# Fitting a nanobody to dual specificity protein phosphatase 7

How does a binder cover a greasy patch without stranding the charged groups beside it? Burying hydrophobic side chains is favorable, but polar groups that lose their water need new partners. A largely helical site on the phosphatase domain of human dual specificity protein phosphatase 7 poses this problem to a nanobody. The structures here are computed, and every change in binding is a prediction rather than a measurement.

Target sequence: FPVQILPYLYLGCAKDSTNLDVLGKYGIKYILNVTPNLPNAFEHGGEFTYKQIPISDHWSQNLSQFFPEAISFIDEARSKKCGVLVHCLAGISRSVTVTVAYLMQKMNLSLNDAYDFVKRKKSNISPNFNFMGQLLDFERTLGL

Starting nanobody: QVQLQESGGGLVQAGGSLRLSCTTSGFLSRYTVLSWFRQAPGEEREFVGAIILAIDLTDYADSVKGRFTISRDNAKNTFYLQMNSLKTEDTAVYYCARGHFGQIDGADYVWGQGTQVTVSS

The two are predicted to dock like this:
């Protein structure tokens, strides 16, 4: 099941993104898909707003270039008083990286504090080395 | 000005172990990545492993994963490459390097002078 990070922000896996009962229960209308190839299961129905960030969980990938549009998407859901699901395949690396980046900017938290915030709510998170480095560089960019 | 000096290289039998040291001097920011690279004759310099200082997170090339370990001793301004289960393919000059994450091509890296590791069969 998705893990609630903030009142409007949920972190999950691909299975969560295809579960209409769960999406309805949590009031999720915005879905941020951080994968290159997983389909947006209910895109054609008009009920959900999607954004897809086409990044694999690989050491060579540049996810940080997408942080601004991911953060804007999450904030749009918040402004519309809708839940947002941020997911990748397993909910361990890519979606976590984006969620941590959001918390860093939104709550003015260091990488260490934002990561610990998410870790306390979902204990099995493990972004890859490259993504953790990109988050550290994001911290520098934010002036934190 | 950052300076790096490797030590601990030498001749070792296949299956053996060796520990390389890299002593650092000068200021290392929170955003520092310390790395090990190696270069065999006629080949390009190859990534071996790295540590992100701020979060103590390490990563390794697939060819050495499970055999090599990076650690550090902040009191001695030294970081290490512990090399176990050495193979003849590990023969190379090993370099430590200091970079900043986001400087992928190594243009702004500070390099040590290198230390030779030779693994005999």
């Amino acid at each position: 099941f998705p893990v609630q990070i903030l009142p409007y922000l949920y972190l999950g896996c691909a299975k969560d993104s295809t579960n209409l009962d769960v999406l309805g229960k949590y009031g999720i209308k915005y879905i941020l898909n951080v994968t290159p190839n997983l389909p947006n299961a209910f895109e054609h129905g008009g009920e959900f707003t999607y954004k897809q960030i086409p990044i694999s969980d690989h050491w060579s990938q540049n996810l940080s270039q997408f942080f601004p549009e991911a953060i804007s998407f999450i904030d749009e859901a918040r402004s519309k008083k809708c839940g947002v699901l941020v997911h990748c395949l397993a909910g361990i690396s890519r979606s976590v990286t984006v969620t941590v980046a959001y918390l860093m900017q939104k709550m003015n938290l260091s990488l260490n504090d934002a990561y610990d915030f998410v870790k306390r709510k979902k204990s099995n998170i493990s972004p890859n080395f490259n993504f953790m480095g990109q988050l550290l560089d994001f911290e520098r960019t934010l002036g934190l | 000005q950052v300076q790096l000096q490797e030590s601990g290289g030498g001749l070792v039998q296949a299956g053996g172990s060796l520990r390389l040291s890299c002593t650092t001097s000068g200021f290392l920011s929170r955003y520092t990545v310390l790395s090990w690279f190696r270069q065999a004759p006629g080949e390009e310099r190859e990534f071996v492993g790295a540590i992100i200082l701020a979060i103590d997170l390490t990563d390794y090339a697939d060819s050495v994963k499970g055999r090599f370990t990076i650690s550090r001793d902040n009191a001695k301004n030294t970081f290490y490459l512990q090399m176990n289960s050495l193979k003849t393919e590990d023969t190379a000059v090993y370099y430590c390097a200091r970079g900043h994450f986001g400087q992928i091509d190594g243009a702004d890296y500070v390099w040590g002078q290198g230390t030779q590791v030779t693994v005999s069969s």

Residues are numbered sequentially along each chain, without an antibody numbering scheme. CDR1, CDR2 and CDR3 are the nanobody's binding loops. Each design is made from, and compared with, the best so far, called the reference.

## 1. Arg30→Ser and Ala54→Gln

Q: What happens with Arg30→Ser in CDR1 and Ala54→Gln in CDR2?

A: Predicted binding is greatly reduced, and the start remains the reference. There, Arg30 hydrogen-bonds to target Asn112 and forms a salt bridge with Glu139, while Ala54 rests against target Leu136. The mutant cannot be placed reliably, so its contacts are unknown. Lost charge pairing, crowding by glutamine, or both could be responsible.

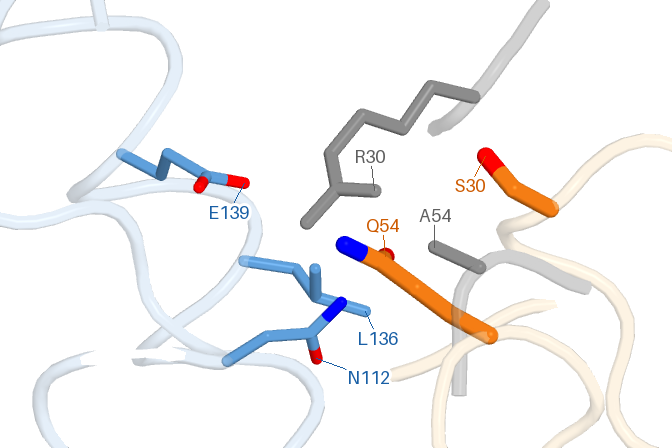
Arg30→Ser and Ala54→Gln are shown with old side chains in gray, new ones in orange, and target Asn112, Leu136 and Glu139 in blue. In every panel, a dashed line is a polar contact in that particular model; a bond that most other predictions lack is treated as absent in the text.

## 2. Phe101→Val

Q: How does a smaller side chain in CDR3, Phe101→Val, fare?

A: The modelled interface improves, and Val101 is carried forward. Phenylalanine lies against target Asn130, Gly133 and Gln134, whereas valine meets Gly133, Leu136 and Asp137. A compact side chain may sit more comfortably on this helix, outweighing the loss of binder Arg30's hydrogen bond to target Asn112.

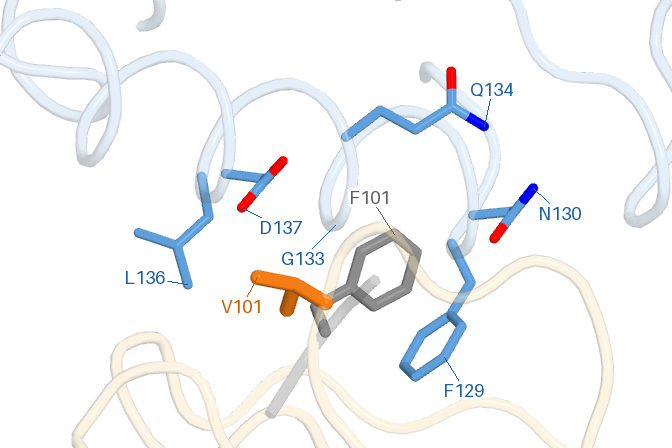
Phe101→Val is shown with target Phe129, Asn130, Gly133, Gln134, Leu136 and Asp137.

## 3. Thr58→Val

Q: What comes of Thr58→Val, which swaps a hydroxyl for a methyl in CDR2?

A: This is a poorer predicted binder, so Thr58 stays. Either residue only grazes target Phe129. Elsewhere, binder Val33 gains contact with that ring and binder Ile55 loses target Met132. The loop may settle differently, but the contacts at position 58 do not explain the result.

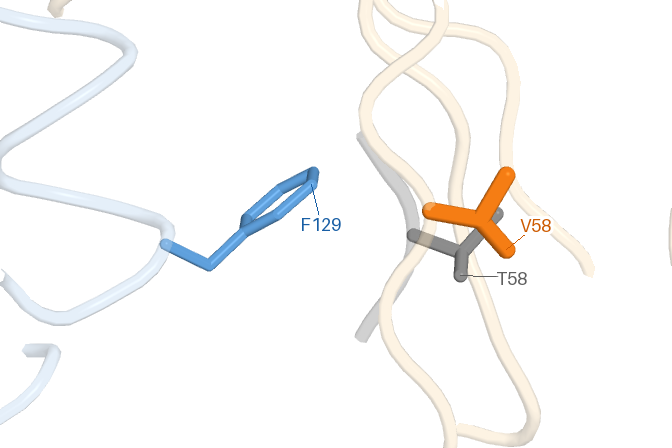
Thr58→Val is shown beside target Phe129.

## 4. Ile52→Leu and Gly102→His

Q: What follows from pairing Ile52→Leu in CDR2 with Gly102→His in CDR3?

A: Predicted binding is improved, and both mutations enter the reference. Leu52 keeps isoleucine's contact with target Phe129 and also reaches Met132. Where glycine hardly meets the target, His102 lies against Gly133 and hydrogen-bonds to Asp137.

Binder Arg30 regains its bond to target Asn112, and binder Tyr31 bonds to the backbone of target Asp137, although Val101 loses target Leu136 and Asp137. Fuller hydrophobic coverage and new polar pairing may both help, but neither mutation is tested alone.

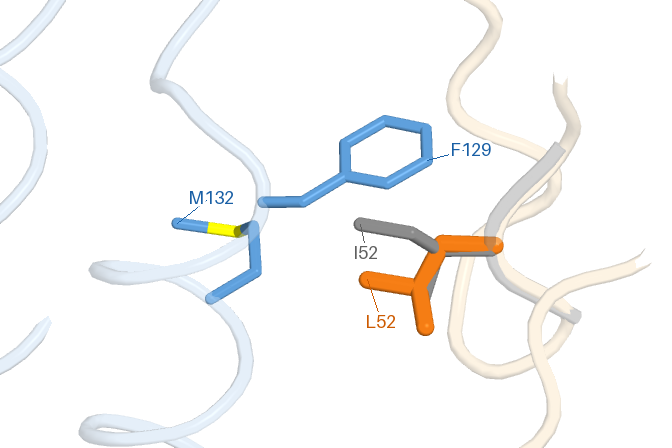
Ile52→Leu is shown with target Phe129 and Met132, the old binder laid onto the new pose.

## 5. Ser29→Asp

Q: What does a negative charge in CDR1, from Ser29→Asp, do?

A: The modelled interface deteriorates, and Ser29 is retained. Neither residue holds a steady contact with the target. Binder Tyr31 trades packing against target Arg140 for a hydrogen bond, while binder Ala50 and Ile55 lose target Phe129 and Asn112, respectively. The cost therefore appears indirect.

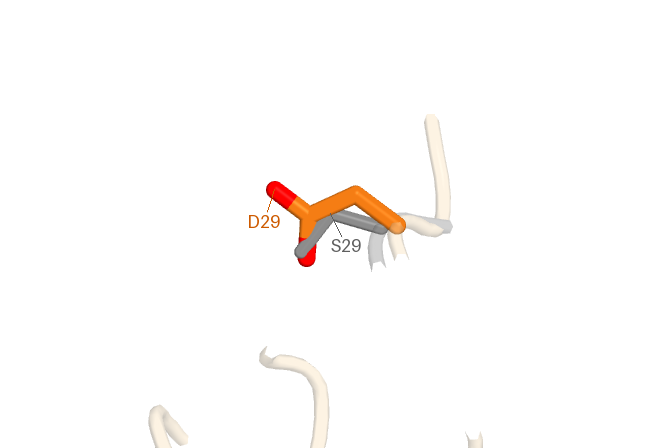
Ser29→Asp is shown with no target residue close enough to draw.

## 6. Tyr31→Arg, Asp56→Gly and Ile104→Leu

Q: How do Tyr31→Arg, Asp56→Gly and Ile104→Leu, one in each loop, add up?

A: Predicted binding is essentially unchanged, and the reference stands. Tyr31 lies against target Leu136 and Arg140 and hydrogen-bonds to Asp137. Arginine still touches Leu136, bonds to its backbone and forms a salt bridge with Asp137, but brings positive charge near Arg140. Attraction and repulsion may cancel. Position 56 makes no lasting contact either way, and residue 104 moves from target Trp59 to Phe129 and Asn130.

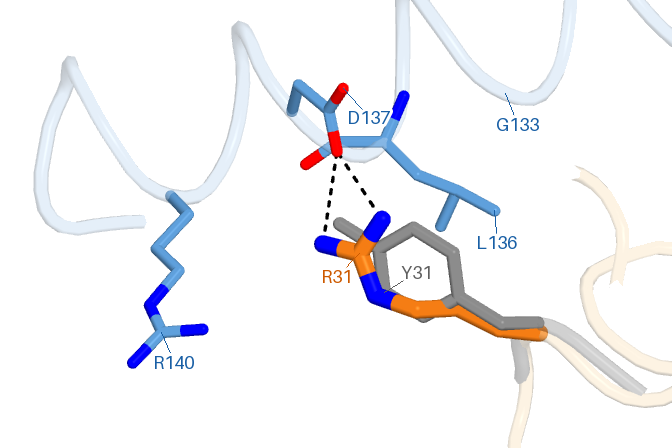
Tyr31→Arg is shown with target Gly133, Leu136, Asp137 and Arg140.

## 7. Ile104→Leu

Q: What does Ile104→Leu in CDR3 do by itself?

A: It gives a comparable predicted binder and is not adopted here. The side chain leaves target Trp59 for Phe129, plausibly an even exchange of one aromatic partner for another.

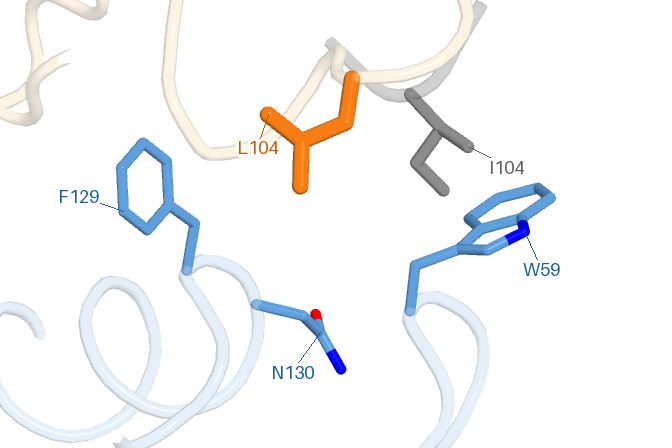
Ile104→Leu is shown with target Trp59, Phe129 and Asn130.

## 8. Ile104→Trp

Q: What about a large ring at the same position, Ile104→Trp?

A: The modelled interface holds about level, leaving the reference as it is. Tryptophan spans target Trp59 and Phe129, where isoleucine meets only Trp59. Touching more of the target does not necessarily strengthen predicted binding.

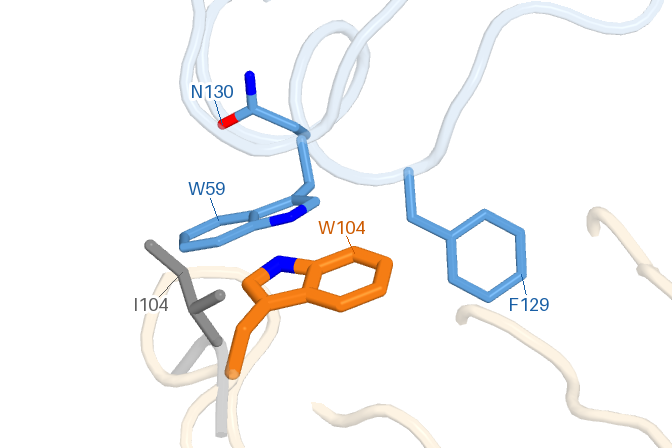
Ile104→Trp is shown with target Trp59, Phe129 and Asn130.

## 9. Tyr31→Met and Thr58→Tyr

Q: How does the nanobody respond to Tyr31→Met in CDR1 with Thr58→Tyr in CDR2?

A: Predicted binding is reduced, and both are dropped. Methionine keeps contact with target Leu136 but gives up tyrosine's packing against Arg140 and its hydrogen bonds to Asp137. Tyr58, like threonine, merely brushes target Phe129. The lost bonds are a plausible cause, though design 3 shows that changing Thr58 can carry its own cost.

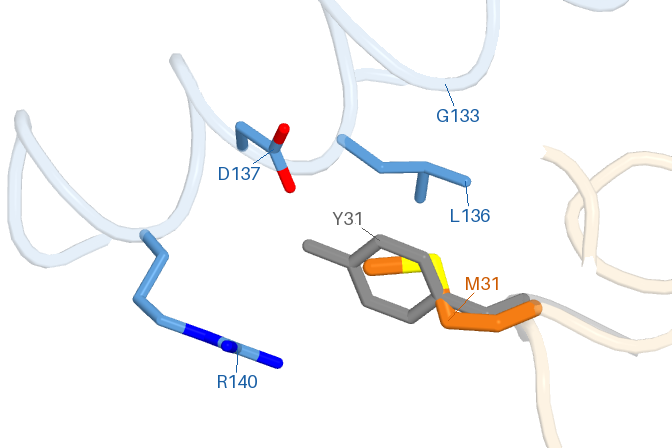
Tyr31→Met is shown with target Gly133, Leu136, Asp137 and Arg140.

## 10. Leu52→Trp

Q: What is the effect of enlarging a CDR2 side chain with Leu52→Trp?

A: The result is a poorer predicted binder, so Leu52 stays. Tryptophan adds target Leu111 and Leu136 to leucine's partners, Phe129 and Met132. Despite some new contacts elsewhere, binder Arg30 and Ala54 lose hydrogen bonds to target Asn112, and Tyr31 loses its bond to the backbone of target Asp137. The bulky ring may push these neighbors out of alignment.

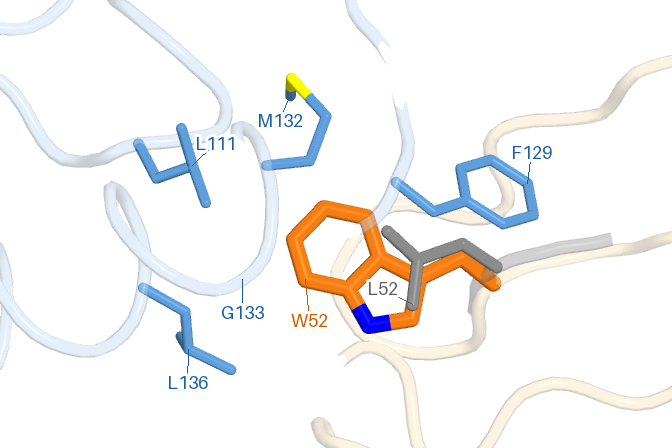
Leu52→Trp is shown with target Leu111, Phe129, Met132, Gly133 and Leu136.

## 11. Asp56→Gly, Gly99→Ala and Tyr109→Met

Q: What results from Asp56→Gly in CDR2 with Gly99→Ala and Tyr109→Met in CDR3?

A: Predicted binding is about the same, and the set is not kept. None of these positions steadily touches the target, before or after. Binder His102 gains a bond to the backbone of target Gly133, and Asp105 replaces Ile104 against target Trp59, with no evident net benefit.

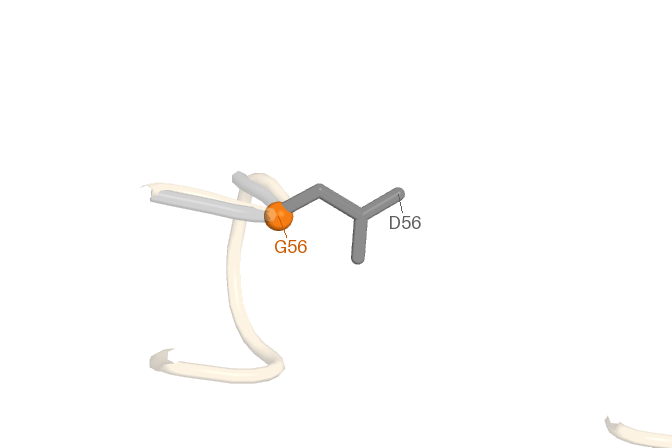
Asp56→Gly is shown with no target residue near enough to draw.

## 12. Leu52→Tyr and Ile104→Leu

Q: How does Leu52→Tyr in CDR2 combine with Ile104→Leu in CDR3?

A: The modelled interface deteriorates sharply, and the reference stands. The nanobody shifts on the target. Tyr52 keeps target Phe129 but leaves Met132 for Gly133 and Leu136, while residue 104 moves from target Trp59 to Gln134. Binder Arg30 and Tyr31 lose the same hydrogen bonds as in design 10. Since Ile104→Leu alone is neutral, tyrosine is the likely cause, perhaps because its rigid ring cannot fit where leucine does.

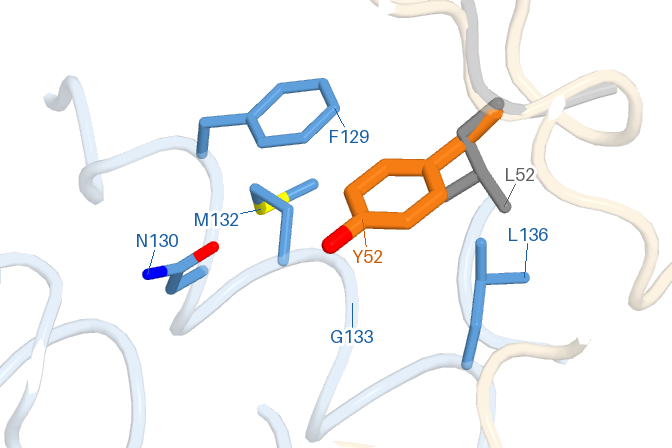
Leu52→Tyr is shown with target Phe129, Asn130, Met132, Gly133 and Leu136, the old binder laid onto the new pose.

## 13. Tyr31→Ile and Ile104→Trp

Q: What do Tyr31→Ile in CDR1 and Ile104→Trp in CDR3 do together?

A: Predicted binding is reduced, and neither is kept. Ile31 scarcely reaches target Leu136 and loses tyrosine's contacts with Asp137 and Arg140. Residue 104 exchanges target Trp59 for Phe129, and binder Arg30 and Ala54 lose their bonds to target Asn112. Trp104 alone is neutral, which points to position 31, where a short nonpolar side chain cannot serve the nearby charges.

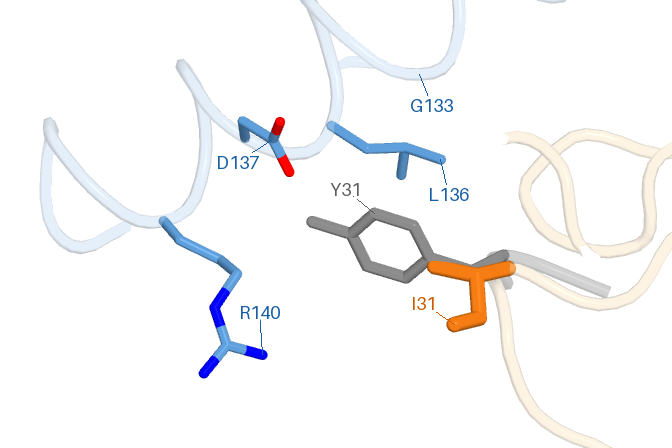
Tyr31→Ile is shown with target Gly133, Leu136, Asp137 and Arg140.

## 14. Leu34→Ile, Gly99→Ala and Ile104→Leu

Q: What happens when Leu34→Ile in CDR1 joins Gly99→Ala and Ile104→Leu in CDR3?

A: This is a slightly better predicted binder, and it becomes the reference. Positions 34 and 99 have no stable target contact in either form, and residue 104 again moves from target Trp59 to Phe129. These contacts do not explain the small gain, and no single mutation can be credited.

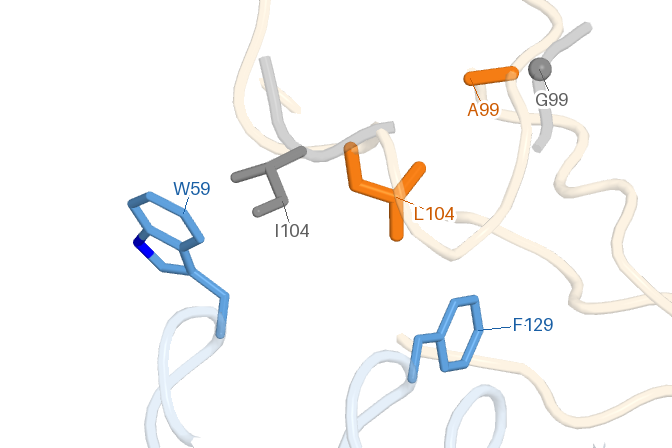
Ile104→Leu and Gly99→Ala are shown with target Trp59 and Phe129.

## What this target wants from a binder

Design 14 is the best overall and a far better predicted binder than the start, with a confidently modelled interface. It carries Leu34→Ile, Ile52→Leu, Gly99→Ala, Phe101→Val, Gly102→His and Ile104→Leu.

Final nanobody: QVQLQESGGGLVQAGGSLRLSCTTSGFLSRYTVISWFRQAPGEEREFVGAILLAIDLTDYADSVKGRFTISRDNAKNTFYLQMNSLKTEDTAVYYCARAHVHQLDGADYVWGQGTQVTVSS

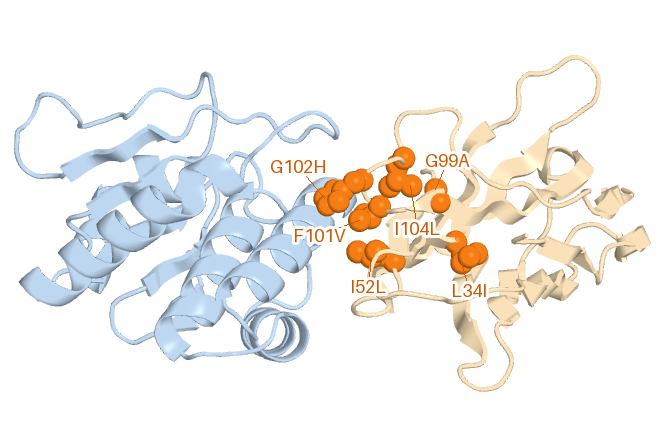
The final complex is shown with the target in pale blue, the binder in pale orange, and side chains that differ from the start as orange spheres.

The predictions favor covering target Phe129 and Met132 with medium-sized aliphatic side chains, supplied by binder Leu52, Ile55 and Leu57. Beside target Gly133, they prefer compact valine to phenylalanine at binder position 101. Position 104 accepts isoleucine, leucine or tryptophan about equally.

Around this patch, the favored designs give polar groups partners. Binder Arg30 pairs with target Asn112 and Glu139, while Tyr31 and His102 hydrogen-bond to target Asp137. Position 31 appears to need both reach and hydrogen bonding, which tyrosine and arginine offer.

The predictions argue against large aromatic rings at binder position 52, nonpolar replacements for Tyr31, aspartate at 29, valine at 58, and Ser30 combined with Gln54. Above all, they favor hydrophobic packing that leaves the surrounding hydrogen bonds intact.